Biochemist: How does an antibody grip a surface where greasy side chains lie among lysines, an arginine and exposed backbone? It has to cover the nonpolar parts while leaving polar groups with partners or water. That is the problem at this site on L-dopachrome isomerase from Alphaproteobacteria.

The target sequence is: MPYLTVYTNVEAEDMTRLSELAAELTAKVLHKPVSYVVTNFIYNEAMAFGGKAQNKGALVELKSIGLGDKDKFVAEITAFLSEKLQISNTQNIAIALTDAPAPYTACAGRTFG

The starting antibody Fv is: VH: QVQLVQSGAEVKKPGSSVKVSCKSSGGPIDKYFVSWVRQAPGQGLDWMGGIMHMLGVTAYAQKFQGRVTISADIFSNTAYMELNSLTSEDTAVYFCAREGSPAQPVSLAVWGQGTTVTVSS VL: QSALTQPPAVSGTPGQRVTISCSGSDSISGDILFNWYQQFPGTAPKLLIYSDNKRPSVVPDRFSGSKSGTSASLAISGLQSEDEAEYYCAAFDYLKEPFVFGGGTQLTVL

The two are predicted to dock like this:
């Protein structure tokens, strides 16, 4: 189950649409049905990149039972956020990936393990 | 090891319904995507639909939409496929198949033995 | 996915390398993964190749898969009489979630 969160200090016109597009990208790259993907986009003005709050950026967290081609996911989510959030300096797009064990991943009140 | 055991062969009349069962042993049926695939005599594999019960996900192939109902029962650890309004064109072997792991959800790694359904007038 | 096209039959002799093609229609994205299934008469299909080119541990390494664009290929090296079977490619649309099988290819070992 891929759980994706994107925190950004860039205010986008349609965060709901971005969350849907990110779910599609995650499904395609991780090769999981889009119905398995949970995405969350969070605007937060109180973010600093390179120690500077005026720098626009994003913090990405992906937790998934299996990460697939993690390098491809990193490249594609970075390109997606750079384009959609107008973040030209991709050093300000930070990504944390977690390969989560099935017994520690849950939905509908139950674990997958 | 995980095994899928299907209900026995059925002979049906046109216009009736059939409900095929797929019992899982060695693992829970409801935590995995379970597909139903049929094969008419001398023909290829034809995906009918599937269920991921834990997530409340059910999907149907367009050609079977409205005639097929796929369900699961966690207490009996069994998946079901019910096909209504049978015609002779529904004569086939019906397979259930399950994904191998949550990491590779669409790879049908575990297959039932098949259930022959014959629709004759 | 609209359709996956396979040749209806291929043949080879023991020891040869044969390939089975699977062509996706123009609606197929290059991001789609292909699976391959082997089926002997009167039995259920078996997963042979998943994620384009990966093998379950029980499948001999003389079976290999590859992908180029929207097309996939199954290669069988060191062909054996036991490889005579029906072979299906399959793909899944991760966005619309329909599962699609190719029409199947009968492999004959002469």
């Amino acid at each position: 189950m891929p759980y994706l969160t994107v925190y950004t200090n860039v205010e986008a016109e349609d965060m709901t649409r971005l969350s849907e597009l990110a779910a599609e990208l995650t499904a395609k790259v991780l090769h999981k049905p889009v119905s398995y993907v949970v995405t969350n986009f969070i605007y937060n003005e109180a973010m600093a990149f390179g120690g500077k709050a005026q720098n626009k950026g994003a913090l990405v967290e992906l937790k998934s039972i299996g990460l697939g081609d993690k390098d491809k996911f990193v490249a594609e989510i970075t390109a997606f956020l750079s384009e959609k959030l107008q973040i030209s300096n991709t050093q300000n797009i930070a990504i944390a990936l977690t390969d989560a064990p099935a017994p520690y991943t849950a939905c509908a009140g139950r674990t997958f393990g | 090891q995980v095994q899928l055991v299907q209900s026995g062969a059925e002979v049906k009349k046109p216009g009736s319904s059939v409900k095929v069962s797929c019992k899982s042993s060695g693992g829970p049926i409801d935590k995995y995507f379970v597909s139903w695939v049929r094969q008419a005599p001398g023909q290829g594999l034809d995906w009918m639909g599937g269920i991921m019960h834990m997530l409340g996900v059910t999907a149907y192939a367009q050609k079977f939409q409205g005639r097929v109902t796929i369900s699961a029962d966690i207490f009996s650890n069994t998946a079901y496929m019910e096909l209504n309004s049978l015609t002779s064109e529904d004569t086939a072997v019906y397979f259930c198949a399950r994904e191998g792991s949550p990491a590779q959800p669409v790879s049908l790694a575990v297959w039932g033995q098949g259930t022959t359904v014959t629709v004759s007038s | 996915q609209s359709a996956l096209t396979q040749p209806p039959a291929v043949s080879g002799t023991p020891g040869q390398r044969v390939t089975i093609s699977c062509s996706g229609s123009d609606s197929i994205s290059g991001d789609i993964l292909f699976n391959w299934y082997q089926q002997f008469p009167g039995t259920a299909p078996k997963l042979l190749i998943y994620s384009d080119n990966k093998r379950p541990s029980v499948v001999p390494d003389r079976f290999s898969g590859s992908k180029s664009g929207t097309s996939a290929s199954l290669a069988i090296s060191g062909l054996q009489s036991e490889d005579e079977a029906e072979y299906y490619c399959a793909a899944f649309d991760y966005l619309k979630e329909p599962f699609v099988f190719g029409g199947g290819t009968q492999l004959t070992v002469l």

Structural biologist: The structures here are computed, so every effect on binding is a prediction rather than a measurement. HC and LC mark the antibody's heavy and light chains, numbered sequentially rather than by an antibody scheme. Residues without a chain label belong to the target.

Biochemist: Is HC P102E, in CDR-H3, favourable or unfavourable for binding?

Structural biologist: Unfavourable, by prediction. The proline rests against I65, and its backbone hydrogen-bonds to K32. Glutamate holds no lasting contact, and nearby HC P105 comes away from P33 and Y36. A charged group probably suits the spot beside I65 poorly. The starting design stays.

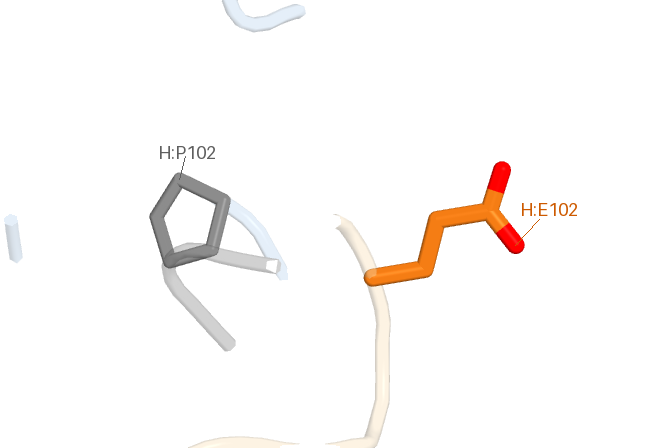
HC P102E, with the old binder laid onto the new pose, the old side chain gray and the new one orange; target residues, otherwise blue, are too distant to appear. The close-ups each come from a single predicted structure, whose polar contacts are dashed; a bond that most other predictions lack is treated as absent in the text.

Biochemist: Would you expect HC P105M to destabilise the complex?

Structural biologist: No, predicted stability stays about the same. This CDR-H3 proline touches K32, P33 and Y36, and methionine keeps the latter two. HC P102 trades its K32 hydrogen bond and I65 contact for F112, HC A103 reaches Y36 and F112, and LC Y94 leaves H31. Gains and losses seem to cancel, and the mutation is not kept.

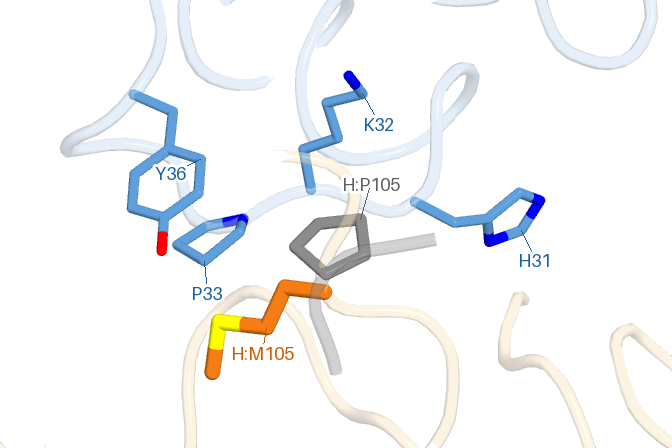
HC P105M beside target H31, K32, P33 and Y36.

Biochemist: Up, down or flat: binding after HC P102L?

Structural biologist: Up, in the model. Leucine preserves proline's backbone hydrogen bond to K32 and its contact with I65, and extends to F112, which HC K31 now touches too. Given the glutamate result, the benefit probably comes from extra reach that is also nonpolar. This becomes the best design so far.

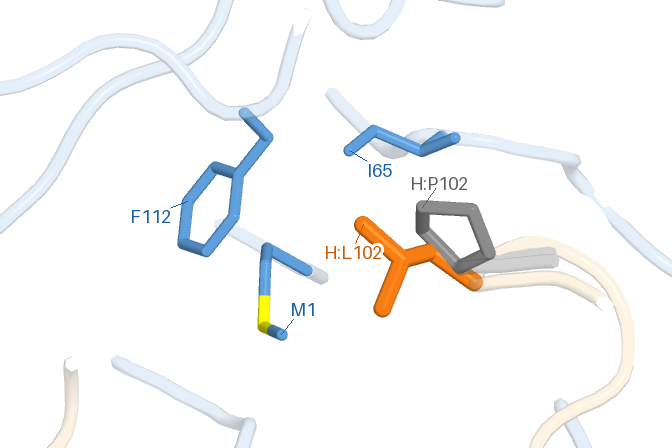
HC P102L with target M1, I65 and F112.

Biochemist: Does HC Q104N favour or disfavour binding?

Structural biologist: Neither; it is predicted to be neutral. The amide side chain shortens by one carbon, and neither version of this CDR-H3 residue engages the target consistently here. Glutamine stays.

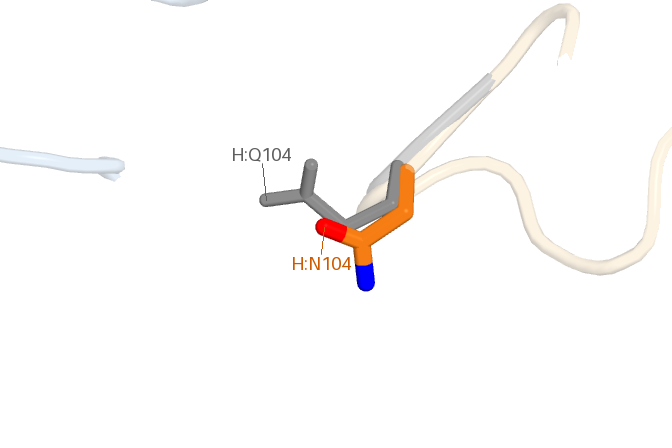
HC Q104N, with no target residue near enough to draw.

Biochemist: Should HC M54W make the complex less stable?

Structural biologist: Yes, the modelled complex is destabilised. In CDR-H2, methionine nestles against C107, R110 and F112. Tryptophan hydrogen-bonds to the C107 backbone and lies against R110, T111 and F112. However, HC K31 loses its hydrogen bonds to the T111 and G113 backbone, bonding to that of F112 instead. The rigid ring may disturb its neighbours more than it helps, so methionine stays.

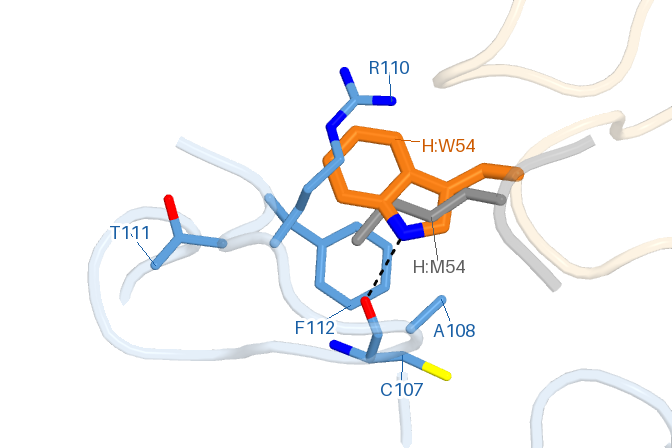
HC M54W among target C107, A108, R110, T111 and F112.

Biochemist: Does binding go up, go down or stay flat with LC F99W?

Structural biologist: It is predicted to go up. Neither aromatic residue at this CDR-L3 position has a persistent target contact, but HC E99 now leans on Y36 and LC S51 hydrogen-bonds to H31. The larger ring may act indirectly, by adjusting how the loops sit together. It joins HC P102L in the best design so far.

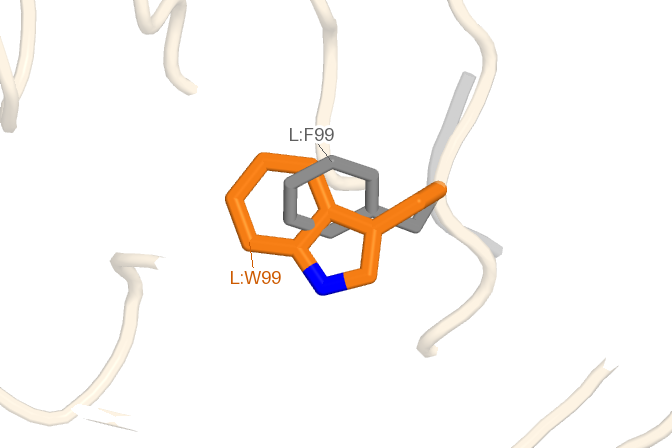
LC F99W, with no target residue within drawing distance.

Biochemist: Would you call LC F92L favourable or unfavourable?

Structural biologist: Unfavourable for predicted binding. This CDR-L3 phenylalanine sits against P33, whereas leucine loses touch with the target. Aromatic faces pair well with proline rings, and a new contact between HC V106 and H31 apparently cannot compensate. The candidate is dropped.

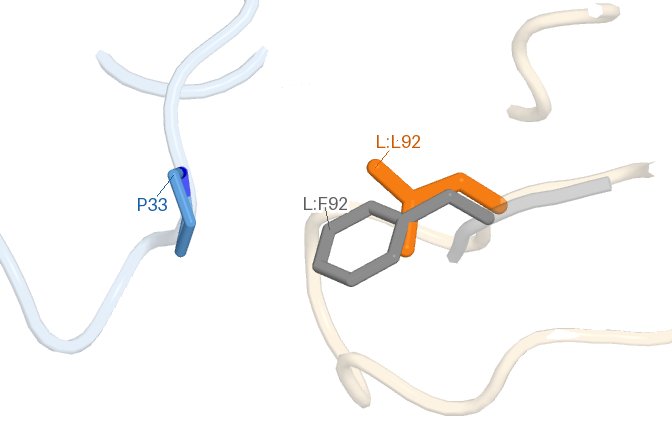
LC F92L and target P33.

Biochemist: Would you expect HC L102P to destabilise the complex?

Structural biologist: Yes, and the predicted loss is large. Restoring proline retains the K32 hydrogen bond and I65 contact but gives up F112, while HC E99 stops packing against Y36. This reversal supports the idea that spanning I65 and F112 matters. Leucine stays.

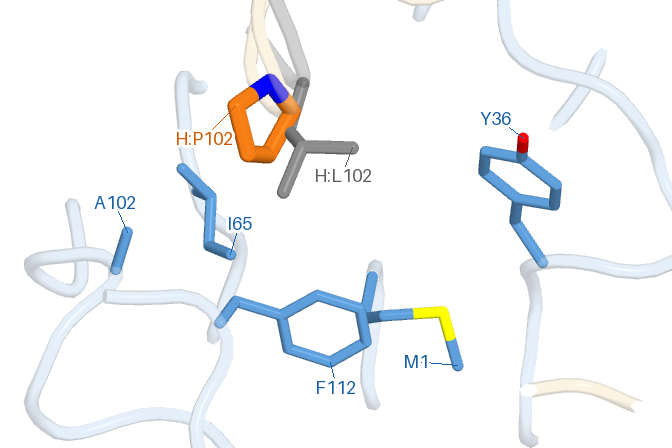
HC L102P with target residues including M1, Y36, I65 and F112.

Biochemist: Is binding up, down or flat after HC L55S?

Structural biologist: Far down, by prediction. This CDR-H2 leucine fits against M1, Y36 and C107, while serine only grazes M1 and C107. Packing also disappears between HC E99 and Y36 and between HC P105 and P33, although HC M52 gains F112 and HC M54 gains T111. A small polar group probably leaves this nonpolar patch underfilled. The mutation is discarded.

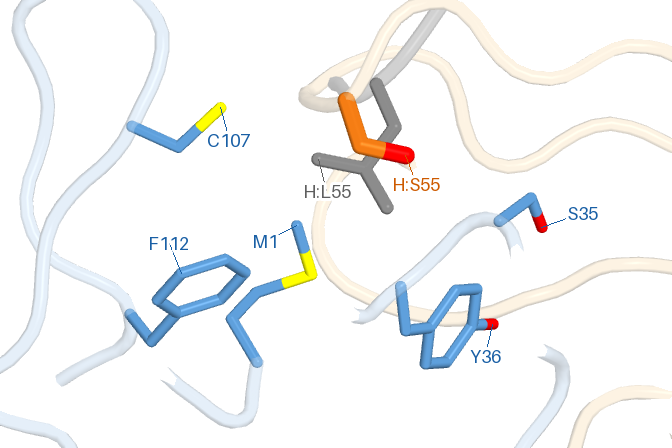
HC L55S near target M1, S35, Y36, C107 and F112.

Biochemist: Is HC L55Y favourable or unfavourable for binding?

Structural biologist: Strongly unfavourable in the model. Tyrosine keeps leucine's partners and adds F112, yet the same HC E99 and HC P105 packing is lost, along with the salt bridge from LC D31 to K28. Both replacements change the size and add a hydroxyl, so I infer that the position prefers a medium, nonpolar side chain. Leucine is retained.

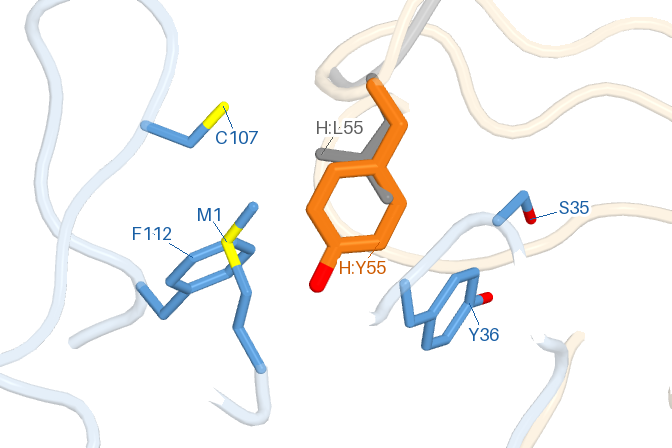
HC L55Y near target M1, S35, Y36, C107 and F112.

Biochemist: Is HC E99V likely to destabilise the complex?

Structural biologist: Yes, lower stability is expected. This CDR-H3 glutamate both hydrogen-bonds to Y36 and lies against it. Valine, shorter and without a polar tip, does neither, and HC V106 replaces HC P105 against P33. Losing the hold on Y36 is the likely cost, and glutamate stays.

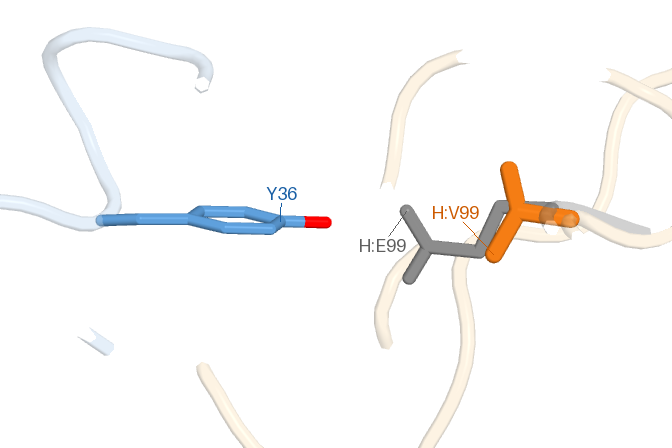
HC E99V and target Y36.

Biochemist: Up, down or flat for binding with HC K31Y?

Structural biologist: Down, as computed. The CDR-H1 lysine sits near the similarly charged R110, but it hydrogen-bonds to the backbone of T111 and G113 and touches F112. Tyrosine keeps only the F112 contact, and LC D31 loses its salt bridge to K28. Those polar bonds seem to outweigh any relief from repulsion, so lysine remains.

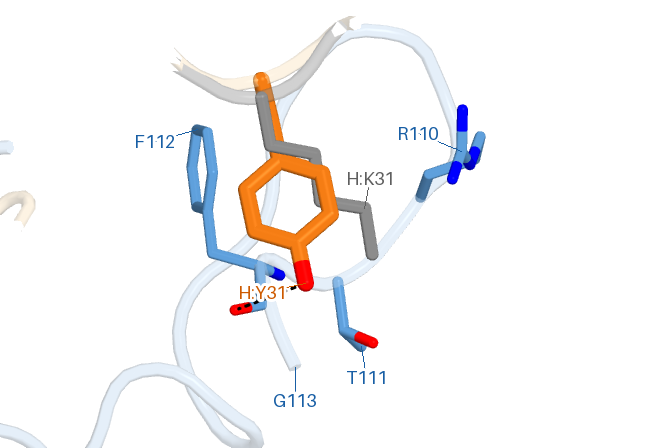
HC K31Y alongside target R110, T111, F112 and G113.

Biochemist: Is LC P98V favourable or unfavourable?

Structural biologist: Favourable for modelled binding. Neither residue at this CDR-L3 position contacts the target steadily. Elsewhere, LC Y94 gains packing with H31 and K32, and HC V57 with S35, while LC D31 loses its K28 salt bridge and LC S51 its H31 hydrogen bond. Removing proline's backbone constraint may let the loop settle differently, though the contacts alone don't explain the gain. The mutation is carried forward.

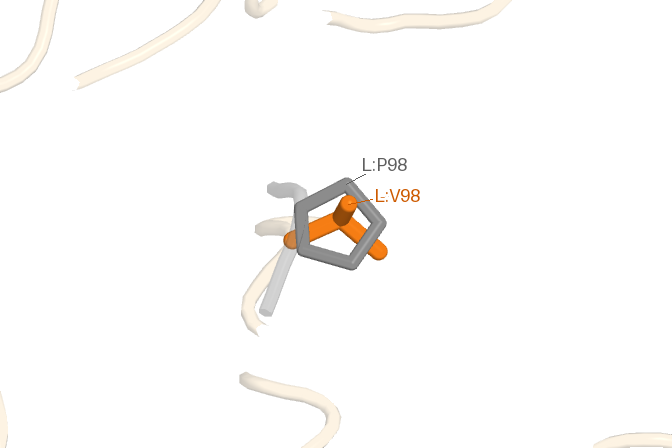
LC P98V, with no target residue close enough to show.

Biochemist: Would you expect LC E97D to destabilise the complex?

Structural biologist: Yes, that is the prediction. Glutamate in CDR-L3 lies against P33 and S35, hydrogen-bonding to the backbone of V34 and S35 and to the S35 side chain. Aspartate keeps only that last bond. LC L95 also leaves K28 and V34, although LC D31 regains its salt bridge. The charge is unchanged, so shorter reach is the probable cause. Glutamate stays.

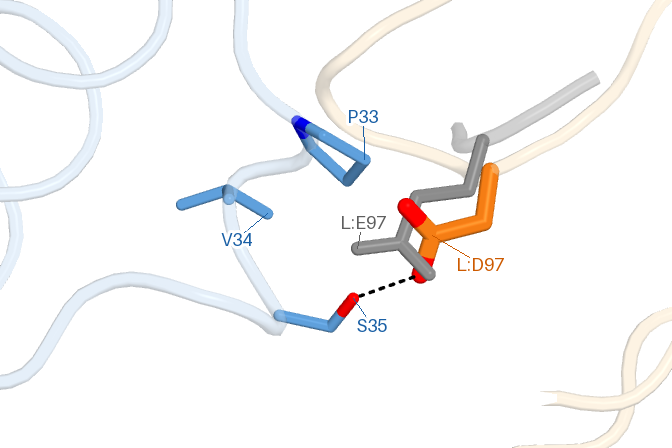
LC E97D facing target P33, V34 and S35.

Biochemist: Which design comes out best overall?

Structural biologist: The one carrying HC P102L + LC P98V + LC F99W, which is predicted to bind far better than the start.

Its sequence is: VH: QVQLVQSGAEVKKPGSSVKVSCKSSGGPIDKYFVSWVRQAPGQGLDWMGGIMHMLGVTAYAQKFQGRVTISADIFSNTAYMELNSLTSEDTAVYFCAREGSLAQPVSLAVWGQGTTVTVSS VL: QSALTQPPAVSGTPGQRVTISCSGSDSISGDILFNWYQQFPGTAPKLLIYSDNKRPSVVPDRFSGSKSGTSASLAISGLQSEDEAEYYCAAFDYLKEVWVFGGGTQLTVL

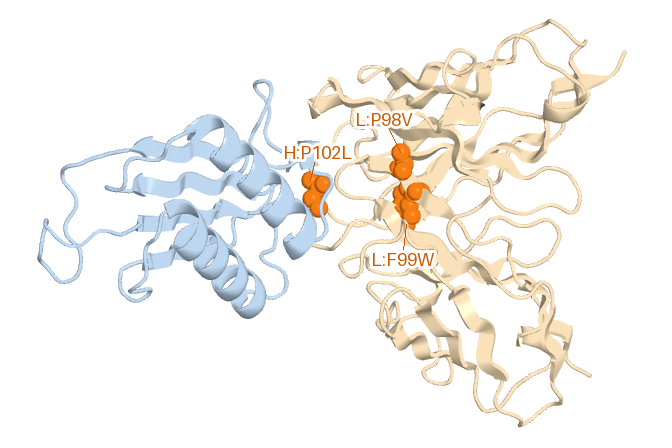
The whole final complex, with the target pale blue, the binder pale orange and the side chains of HC P102L + LC P98V + LC F99W as orange spheres.

Biochemist: What does this target want from a binder?

Structural biologist: The predictions favour fitted hydrophobic side chains: leucine at HC 102 spanning I65 and F112, leucine at HC 55 against M1, Y36 and C107, flexible methionine at HC 54, and an aromatic ring at LC 92 on P33.

Around these, they favour long polar side chains: HC K31 reaching the T111 and G113 backbone, HC E99 reaching Y36, and LC E97 reaching V34 and S35. Valine at LC 98 and tryptophan at LC 99 appear to help indirectly, while HC 104 and HC 105 each tolerate the one substitution tried.

They argue against glutamate or proline at HC 102, bulky aromatics at HC 54 or HC 55, smaller residues at HC 55 or LC 92, and replacements that sacrifice those hydrogen bonds, even one as mild as glutamate to aspartate.